Nanobody variants against a plant cyclin-dependent kinases regulatory subunit

The nanobody covered a patch of helices and adjoining loops on the cyclin-dependent kinases regulatory subunit from flowering plants (Mesangiospermae), where hydrophobic side chains lay among charged and polar ones. All structures and outcomes described here were computed, and none was confirmed by experiment.

Target sequence: MGQIQYSEKYFDDTYEYRHVVLPPDVAKLLPKNRLLSENEWRAIGVQQSRGWVHYAIHRPEPHIMLFRRPLNYQQQQENQAQQAMLAK

Starting nanobody: DVQLVESGGGLVQPGGSLRLSCAASGFTSSILVMGWFRQAPGKEREFIGSIIVAFGRTFYAVSEKGRFTISRDNSKNTLYLQMNSLRPEDTAVYYCAAFYFTLTSGYEYWGQGTLVTVSS

Modelled complex:
């Protein structure tokens, strides 16, 4: 029973990216030609912060899920948390 | 039709325990994964945990590890969520969900939810 493995992040001008490597028992659950919603990939055991989108299928190795989210996502979450604390 | 019905919600004191049930009926295909989610007022729906039906492998959100336990009764087609050491922050509507995937499609089924209130 293998572990789900998470890559380091990588970036372009718009997005931050990560790929997730599924073990065989979990990978068998993946539909071959469909992207998963957040509820779906959490339900099969992928754990990461909010905002990640399963954006593409890696055809050569379909057990590898490709994720991205907007580059400033974490900063927006930090700003919202600070504003909520100050708005007491 | 496919139906998920949660039960077992209610009012409980902080530090208490509660066991939620989800009865599944009307399925014409095998469910691959069942899970629990919750939504507190004004917040986004939050994943709690899941079970792979065929193998019994479970996954839990990191924040909930250790307090909540998912189990399933195969003979009754019922999913359970055992919640211990409840806190006021656990107040939410708790939803049961079931997922199955075909080669080209995926299906999500959701219950109506059961309210859990943790208050003195």
């Amino acid at each position: 029973m293998g572990q789900i493995q998470y890559s380091e992040k990588y970036f372009d001008d718009t997005y931050e990216y990560r790929h997730v490597v599924l073990p065989p028992d979990v990978a068998k659950l993946l539909p071959k030609n469909r992207l998963l919603s957040e509820n779906e990939w959490r339900a099969i055991g992928v754990q990461q912060s909010r905002g990640w989108v399963h954006y593409a299928i890696h055809r050569p190795e379909p057990h590898i899920m490709l994720f991205r989210r907007p580059l400033n996502y974490q900063q927006q979450q930090e700003n919202q948390a600070q504003q909520a604390m100050l708005a007491k | 039709d496919v139906q998920l019905v949660e039960s077992g919600g209610g009012l409980v004191q902080p530090g208490g325990s509660l066991r939620l049930s989800c009865a599944a009926s009307g399925f014409t295909s095998s469910i691959l994964v069942m899970g629990w989610f919750r939504q507190a007022p004004g917040k986004e729906r939050e994943f709690i945990g899941s079970i792979i039906v065929a193998f019994g492998r479970t996954f839990y959100a990191v924040s909930e590890k250790g307090r909540f336990t998912i189990s399933r009764d195969n003979s009754k087609n019922t999913l359970y969520l055992q919640m211990n050491s409840l806190r006021p922050e656990d107040t939410a509507v708790y939803y049961c969900a079931a997922f199955y995937f075909t080669l080209t499609s995926g299906y999500e089924y959701w219950g109506q939810g059961t309210l859990v209130t943790v208050s003195s």

Residues are numbered sequentially along each chain, without an antibody numbering scheme. Every mutation was in the binder, and each variant was built on and compared with the reference, the best design up to that point.

1. L32T replaced a CDR1 leucine that only grazed target Leu29. The mutation was predicted to strengthen binding greatly, and the variant became the reference. Thr32 rested against Leu29, and binder Gly106 gained a backbone hydrogen bond to target Arg34. A smaller, more polar residue may have let the loops settle better.

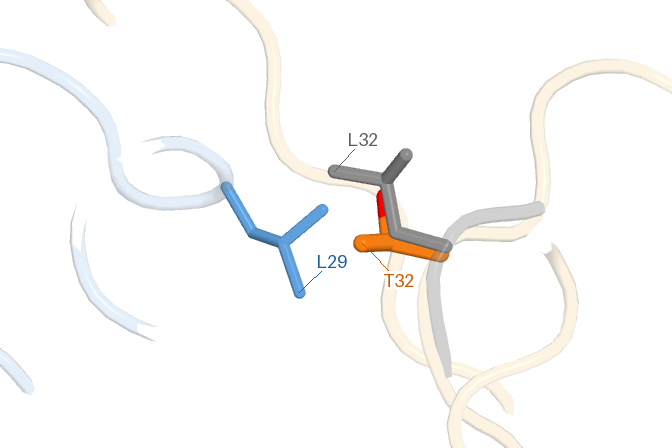
L32T beside target Leu29, with the old side chain in gray, the new one in orange and the target in blue. Only one of the repeated predictions is pictured each time, with dashes for its possible hydrogen bonds; some don't hold up in repeat predictions, and the text doesn't count them.

2. F101M changed a CDR3 phenylalanine lying against target Leu30, Pro31, Glu40 and Ile44. Binding was predicted to weaken, so Phe101 stayed. Methionine reached only Glu40 and Ile44, and the backbone bond to target Arg34 passed from binder Gly106 to Ser105. The flexible chain probably covered this patch less fully than a ring.

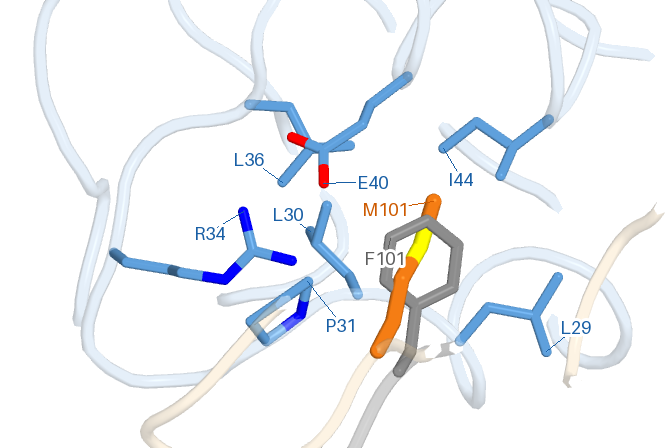
F101M among target Leu30, Pro31, Glu40 and Ile44.

3. G106W put tryptophan in place of the CDR3 glycine whose backbone bonded to target Arg34. It was predicted to destabilize the complex severely and was dropped. Trp106 met target Pro31, Arg34, Leu36 and Glu40, hydrogen-bonding to the last, but lacked the backbone bond. Binder Phe99 lost target Asn39, while Phe101 traded target Glu40 for Leu29, suggesting that the bulky ring displaced its neighbors.

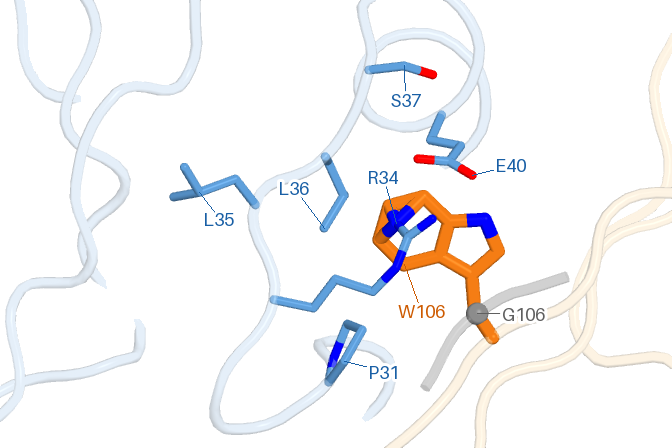
G106W with target Pro31, Arg34, Leu36 and Glu40.

4. T32S/L103P altered the threonine on target Leu29 and a CDR3 leucine joined to target Lys32 by a backbone-to-backbone hydrogen bond. Predicted binding was essentially unchanged, and the reference stood. Pro103 kept that bond, Ser32 only brushed Leu29, and binder Gly106 lost its bond to target Arg34. The earlier gain at position 32 may thus have owed more to removing leucine than to those contacts.

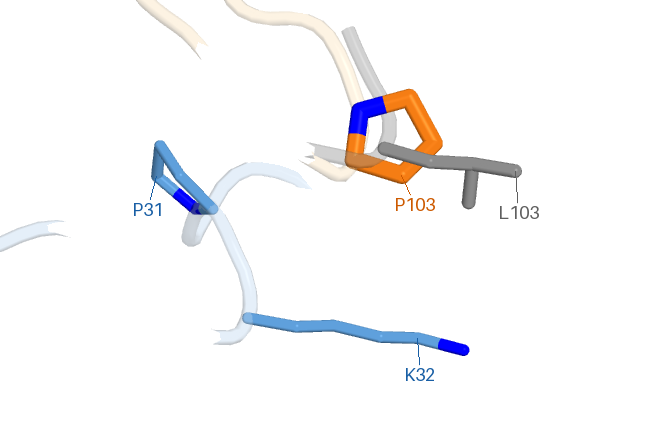
L103P next to target Pro31 and Lys32.

5. F55G/F99W removed a CDR2 ring from target Asp25 and enlarged a CDR3 ring on target Asn39, Glu40 and Ala43. The pair left predicted stability about level and was not adopted. Gly55 had no lasting contact, while Trp99 kept the same partners. Binder Gly106 lost its bond to target Arg34, and binder Glu108 parted from target Ser37 and Glu40. The mutations could have been individually neutral or could have cancelled out.

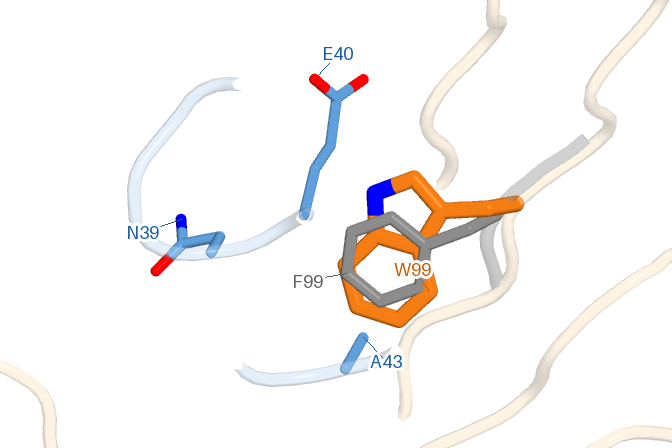
F99W, from the double mutant, against target Asn39, Glu40 and Ala43.

6. F99W alone changed the same phenylalanine on target Asn39, Glu40 and Ala43. This was predicted to diminish binding, and Phe99 remained. Tryptophan held those contacts, but binder Phe101 left target Ile44, and the hydrogen bonds to target Arg34 and Ser37 disappeared. The larger ring apparently disturbed CDR3, a cost that F55G had probably offset in variant 5.

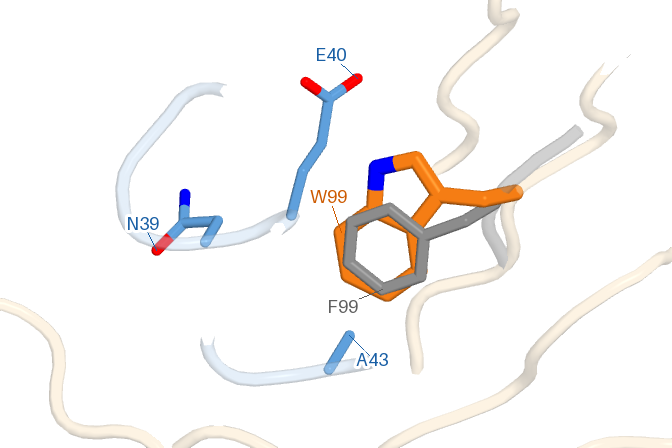
F99W alone against target Asn39, Glu40 and Ala43.

7. T102N exchanged a CDR3 threonine in faint contact with target Leu30 and Pro31. The variant was predicted to boost binding and took over as the reference. Asn102 had no steady partner, but binder Phe101 gained target Leu29 and Leu36. The backbone bond to target Arg34 moved from binder Gly106 to Tyr100, and the one to target Lys32 was lost. The benefit seemed indirect, perhaps arising from a change in loop shape.

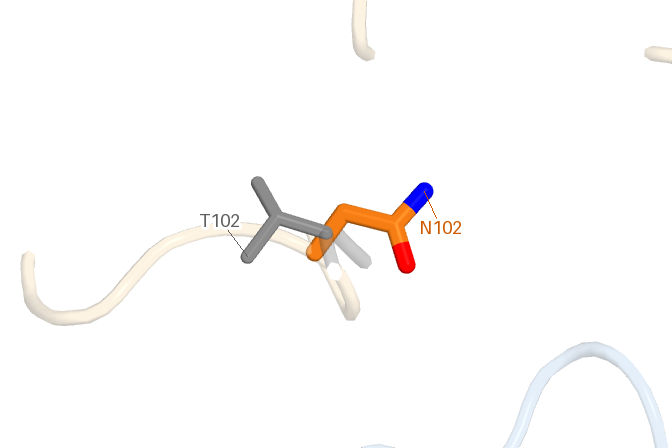
T102N, with no target residue near enough to be drawn.

8. F55G/G106V took the ring off target Asp25 and substituted valine for a glycine that by then had no regular contact. Together they were predicted to stabilize the complex, and both were carried forward. Gly55 made no steady contact, whereas Val106 nestled against target Pro31, Arg34 and Glu40 and took over the backbone bond to Arg34. The bond to target Lys32 returned, although binder Thr32 lost target Leu29 and binder Phe101 lost target Pro31. Valine plausibly filled space that tryptophan had overfilled, but neither mutation was tested alone.

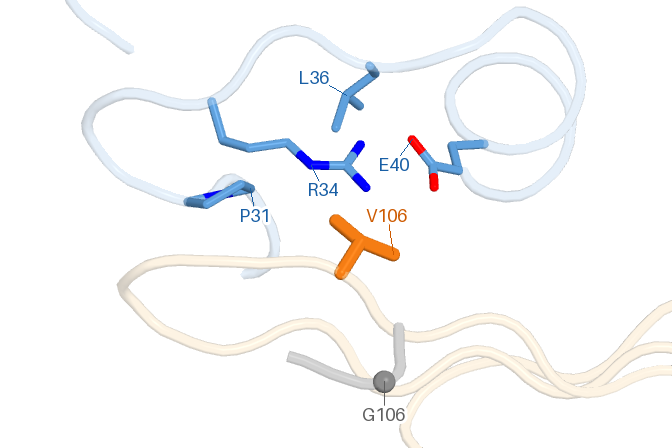
G106V near target Pro31, Arg34, Leu36 and Glu40, with the old binder laid onto the new pose.

9. I52A/F99Y shortened a CDR2 isoleucine touching target Leu29 and added a hydroxyl to the ring on target Asn39, Glu40 and Ala43. Binding was predicted to weaken sharply, and the reference was kept. No reliable pose emerged from which to read contacts. Lost hydrophobic packing, a poorly accommodated hydroxyl or both could have been responsible.

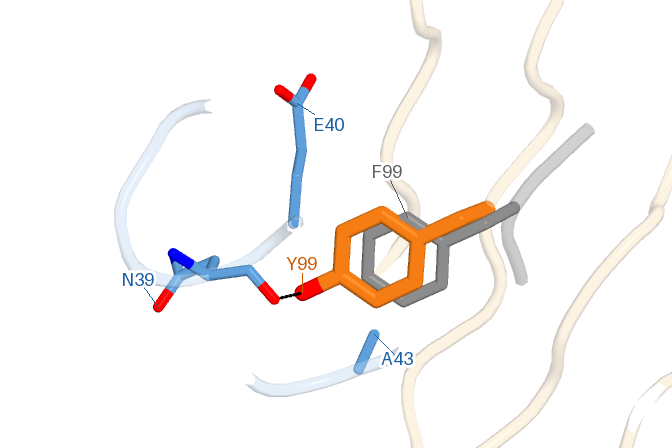
F99Y with target Asn39, Glu40 and Ala43.

10. S50F replaced a CDR2 serine that sat against target Ala43 and hydrogen-bonded to its backbone. The mutation was predicted to destabilize the complex greatly and was discarded. The binder could not be placed with confidence. Phenylalanine lacks the bonding hydroxyl and was probably too large for so close an approach.

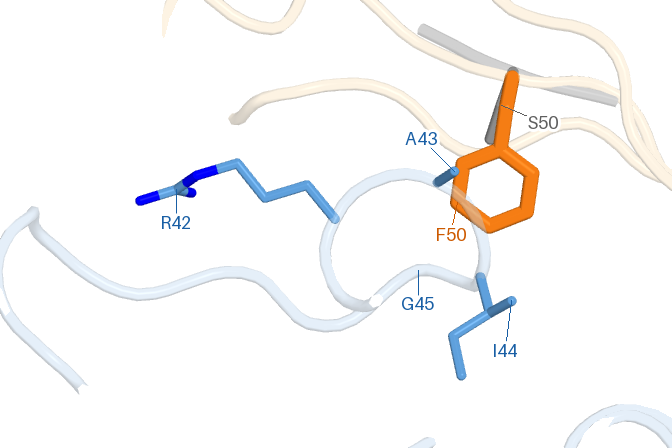
S50F laid onto the earlier design's pose, by target Arg42, Ala43, Ile44 and Gly45.

11. E108D shortened a CDR3 glutamate that hydrogen-bonded to target Ser37 and lay against the like-charged target Glu40. Little change in binding was predicted, so Glu108 stayed. Aspartate remained against Glu40 without the Ser37 bond, which suggested that the bond contributed little.

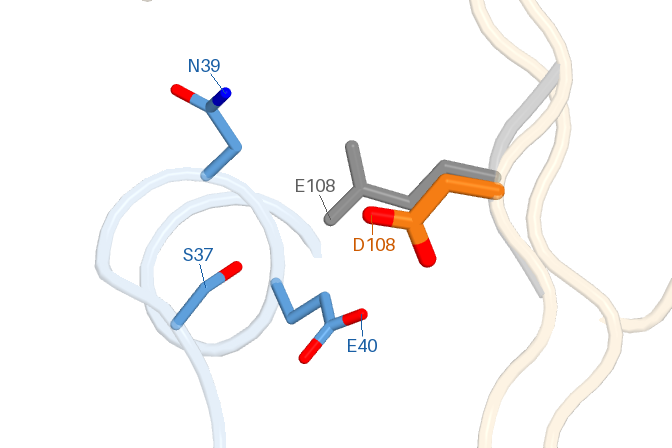
E108D near target Ser37, Asn39 and Glu40.

12. F99I/F101Y changed both CDR3 phenylalanines, the first on target Asn39, Glu40 and Ala43, the second on target Leu29, Leu36 and Ile44. The combination was predicted to diminish binding steeply and was set aside. Its pose was too uncertain to interpret. Losing a flat ring or bringing a hydroxyl into a hydrophobic patch might each have been costly, but their effects could not be separated.

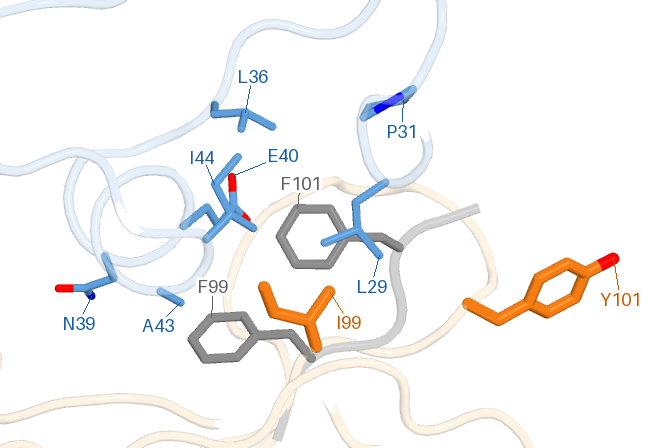
F99I/F101Y laid onto the earlier design's pose, among target Leu29, Leu36, Asn39, Glu40, Ala43 and Ile44.

13. R57L replaced a CDR2 arginine that touched target Met1, hydrogen-bonded to the backbone of target Gly2 and formed a salt bridge with target Asp25. It was predicted to weaken binding greatly, and Arg57 was retained. Leucine merely skimmed target Val26, presumably because it lacked the reach, charge and hydrogen-bond donors that this site favored.

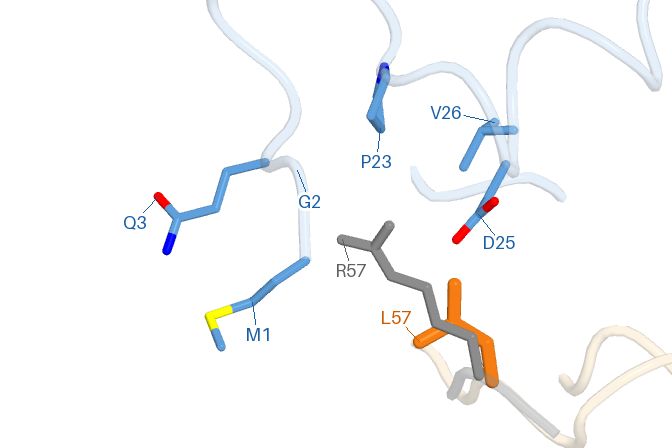
R57L with target Met1, Gly2, Asp25 and Val26.

14. L103V altered the leucine whose backbone bonded to that of target Lys32. The complex was predicted to be about as stable as before, leaving the reference in place. Valine preserved the bond, consistent with an interaction that depended little on the side chain.

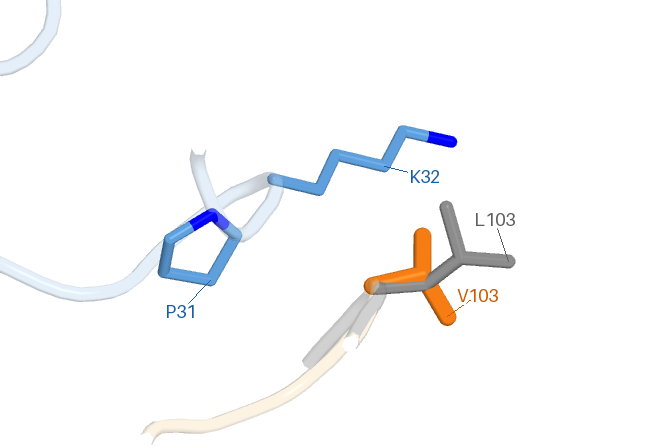
L103V beside target Pro31 and Lys32.

15. R57N put a short amide in place of the arginine engaging target Met1, Gly2 and Asp25. The mutation was predicted to destabilize the complex severely and was not kept. Asn57 found no lasting partner, the pose shifted, and binder Val106 lost its backbone bond to target Arg34. Polarity alone apparently could not replace arginine's length and positive charge.

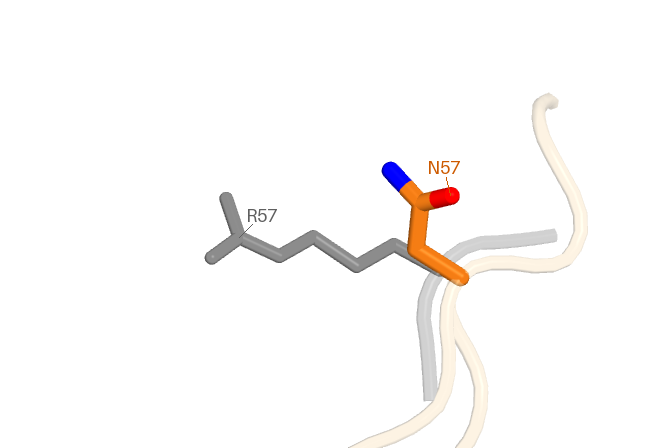
R57N, with the old binder laid onto the new pose and no target residue close enough to be drawn.

16. L103N made the residue bonded to the target Lys32 backbone polar. Predicted binding held about steady, and Leu103 stayed. Asparagine maintained the bond, as proline and valine had, so a hydrophobic side chain seemed unnecessary here.

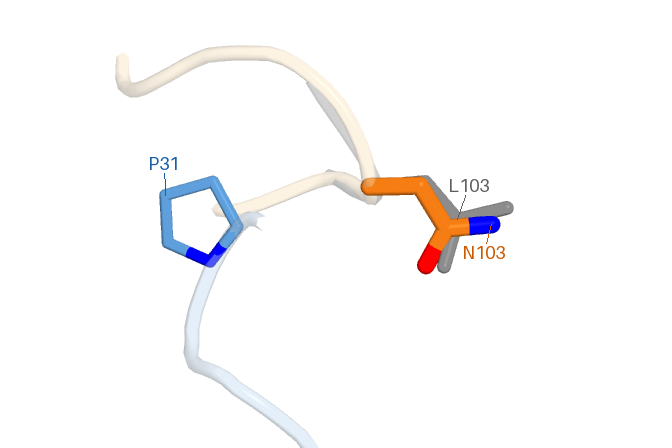
L103N beside target Pro31.

17. N102S trimmed an asparagine that lightly touched target Leu29, Leu30 and Pro31 in the reference. No appreciable change in binding was predicted, and Asn102 remained. Serine still brushed Leu29 and Pro31, and such marginal contacts probably mattered little.

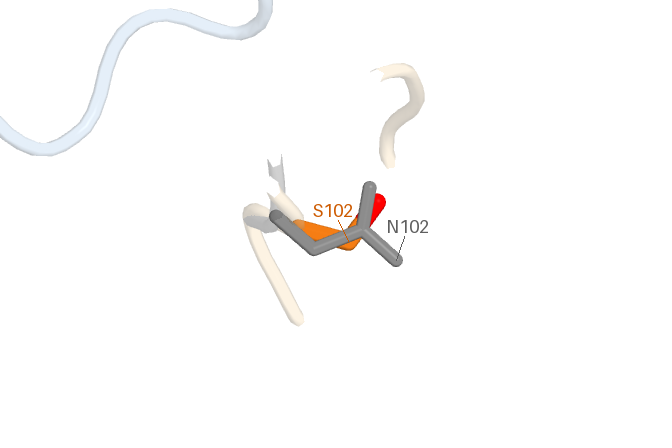
N102S, with no target residue within drawing range.

The best design overall was variant 8, which carried L32T/F55G/T102N/G106V. Together these mutations were predicted to strengthen binding greatly over the start, and the interface was modelled with confidence.

Final nanobody: DVQLVESGGGLVQPGGSLRLSCAASGFTSSITVMGWFRQAPGKEREFIGSIIVAGGRTFYAVSEKGRFTISRDNSKNTLYLQMNSLRPEDTAVYYCAAFYFNLTSVYEYWGQGTLVTVSS

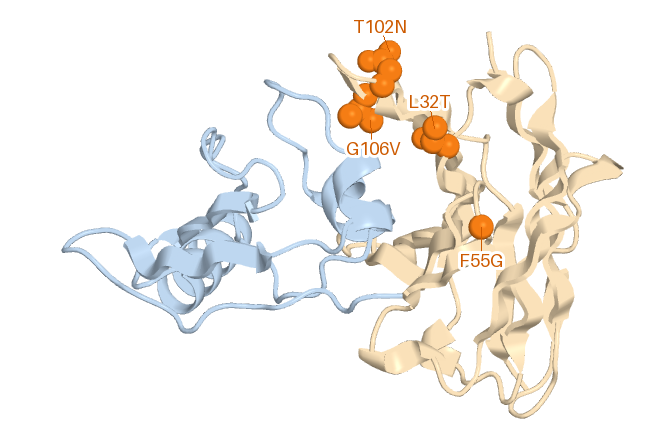
The final complex, with the target pale blue, the binder pale orange and side chains that differ from the start as orange spheres.

Against this target, the predictions favored a long, positive binder Arg57 reaching target Asp25 and the N-terminus, and a small, hydrogen-bonding Ser50 at target Ala43. In CDR3 they favored Phe99 over target Asn39, Glu40 and Ala43, and Phe101 on target Leu29, Leu36 and Ile44. Hydrophobic binder Ile52 covered target Leu29, and compact Val106 fitted by target Pro31 and Arg34, although its gain was shared with Gly55. Binder Phe37, Glu44, Arg45, Phe47, Phe59, Tyr60 and Trp110 completed the interface but were never varied.

A small polar residue suited binder position 32, asparagine or serine suited 102, either acidic residue served at 108, and 103 tolerated varied side chains while its backbone bond persisted. The predictions argued against leucine or asparagine at 57, large rings at 50 or 106, tryptophan at 99, methionine at 101, and the pairs I52A/F99Y and F99I/F101Y.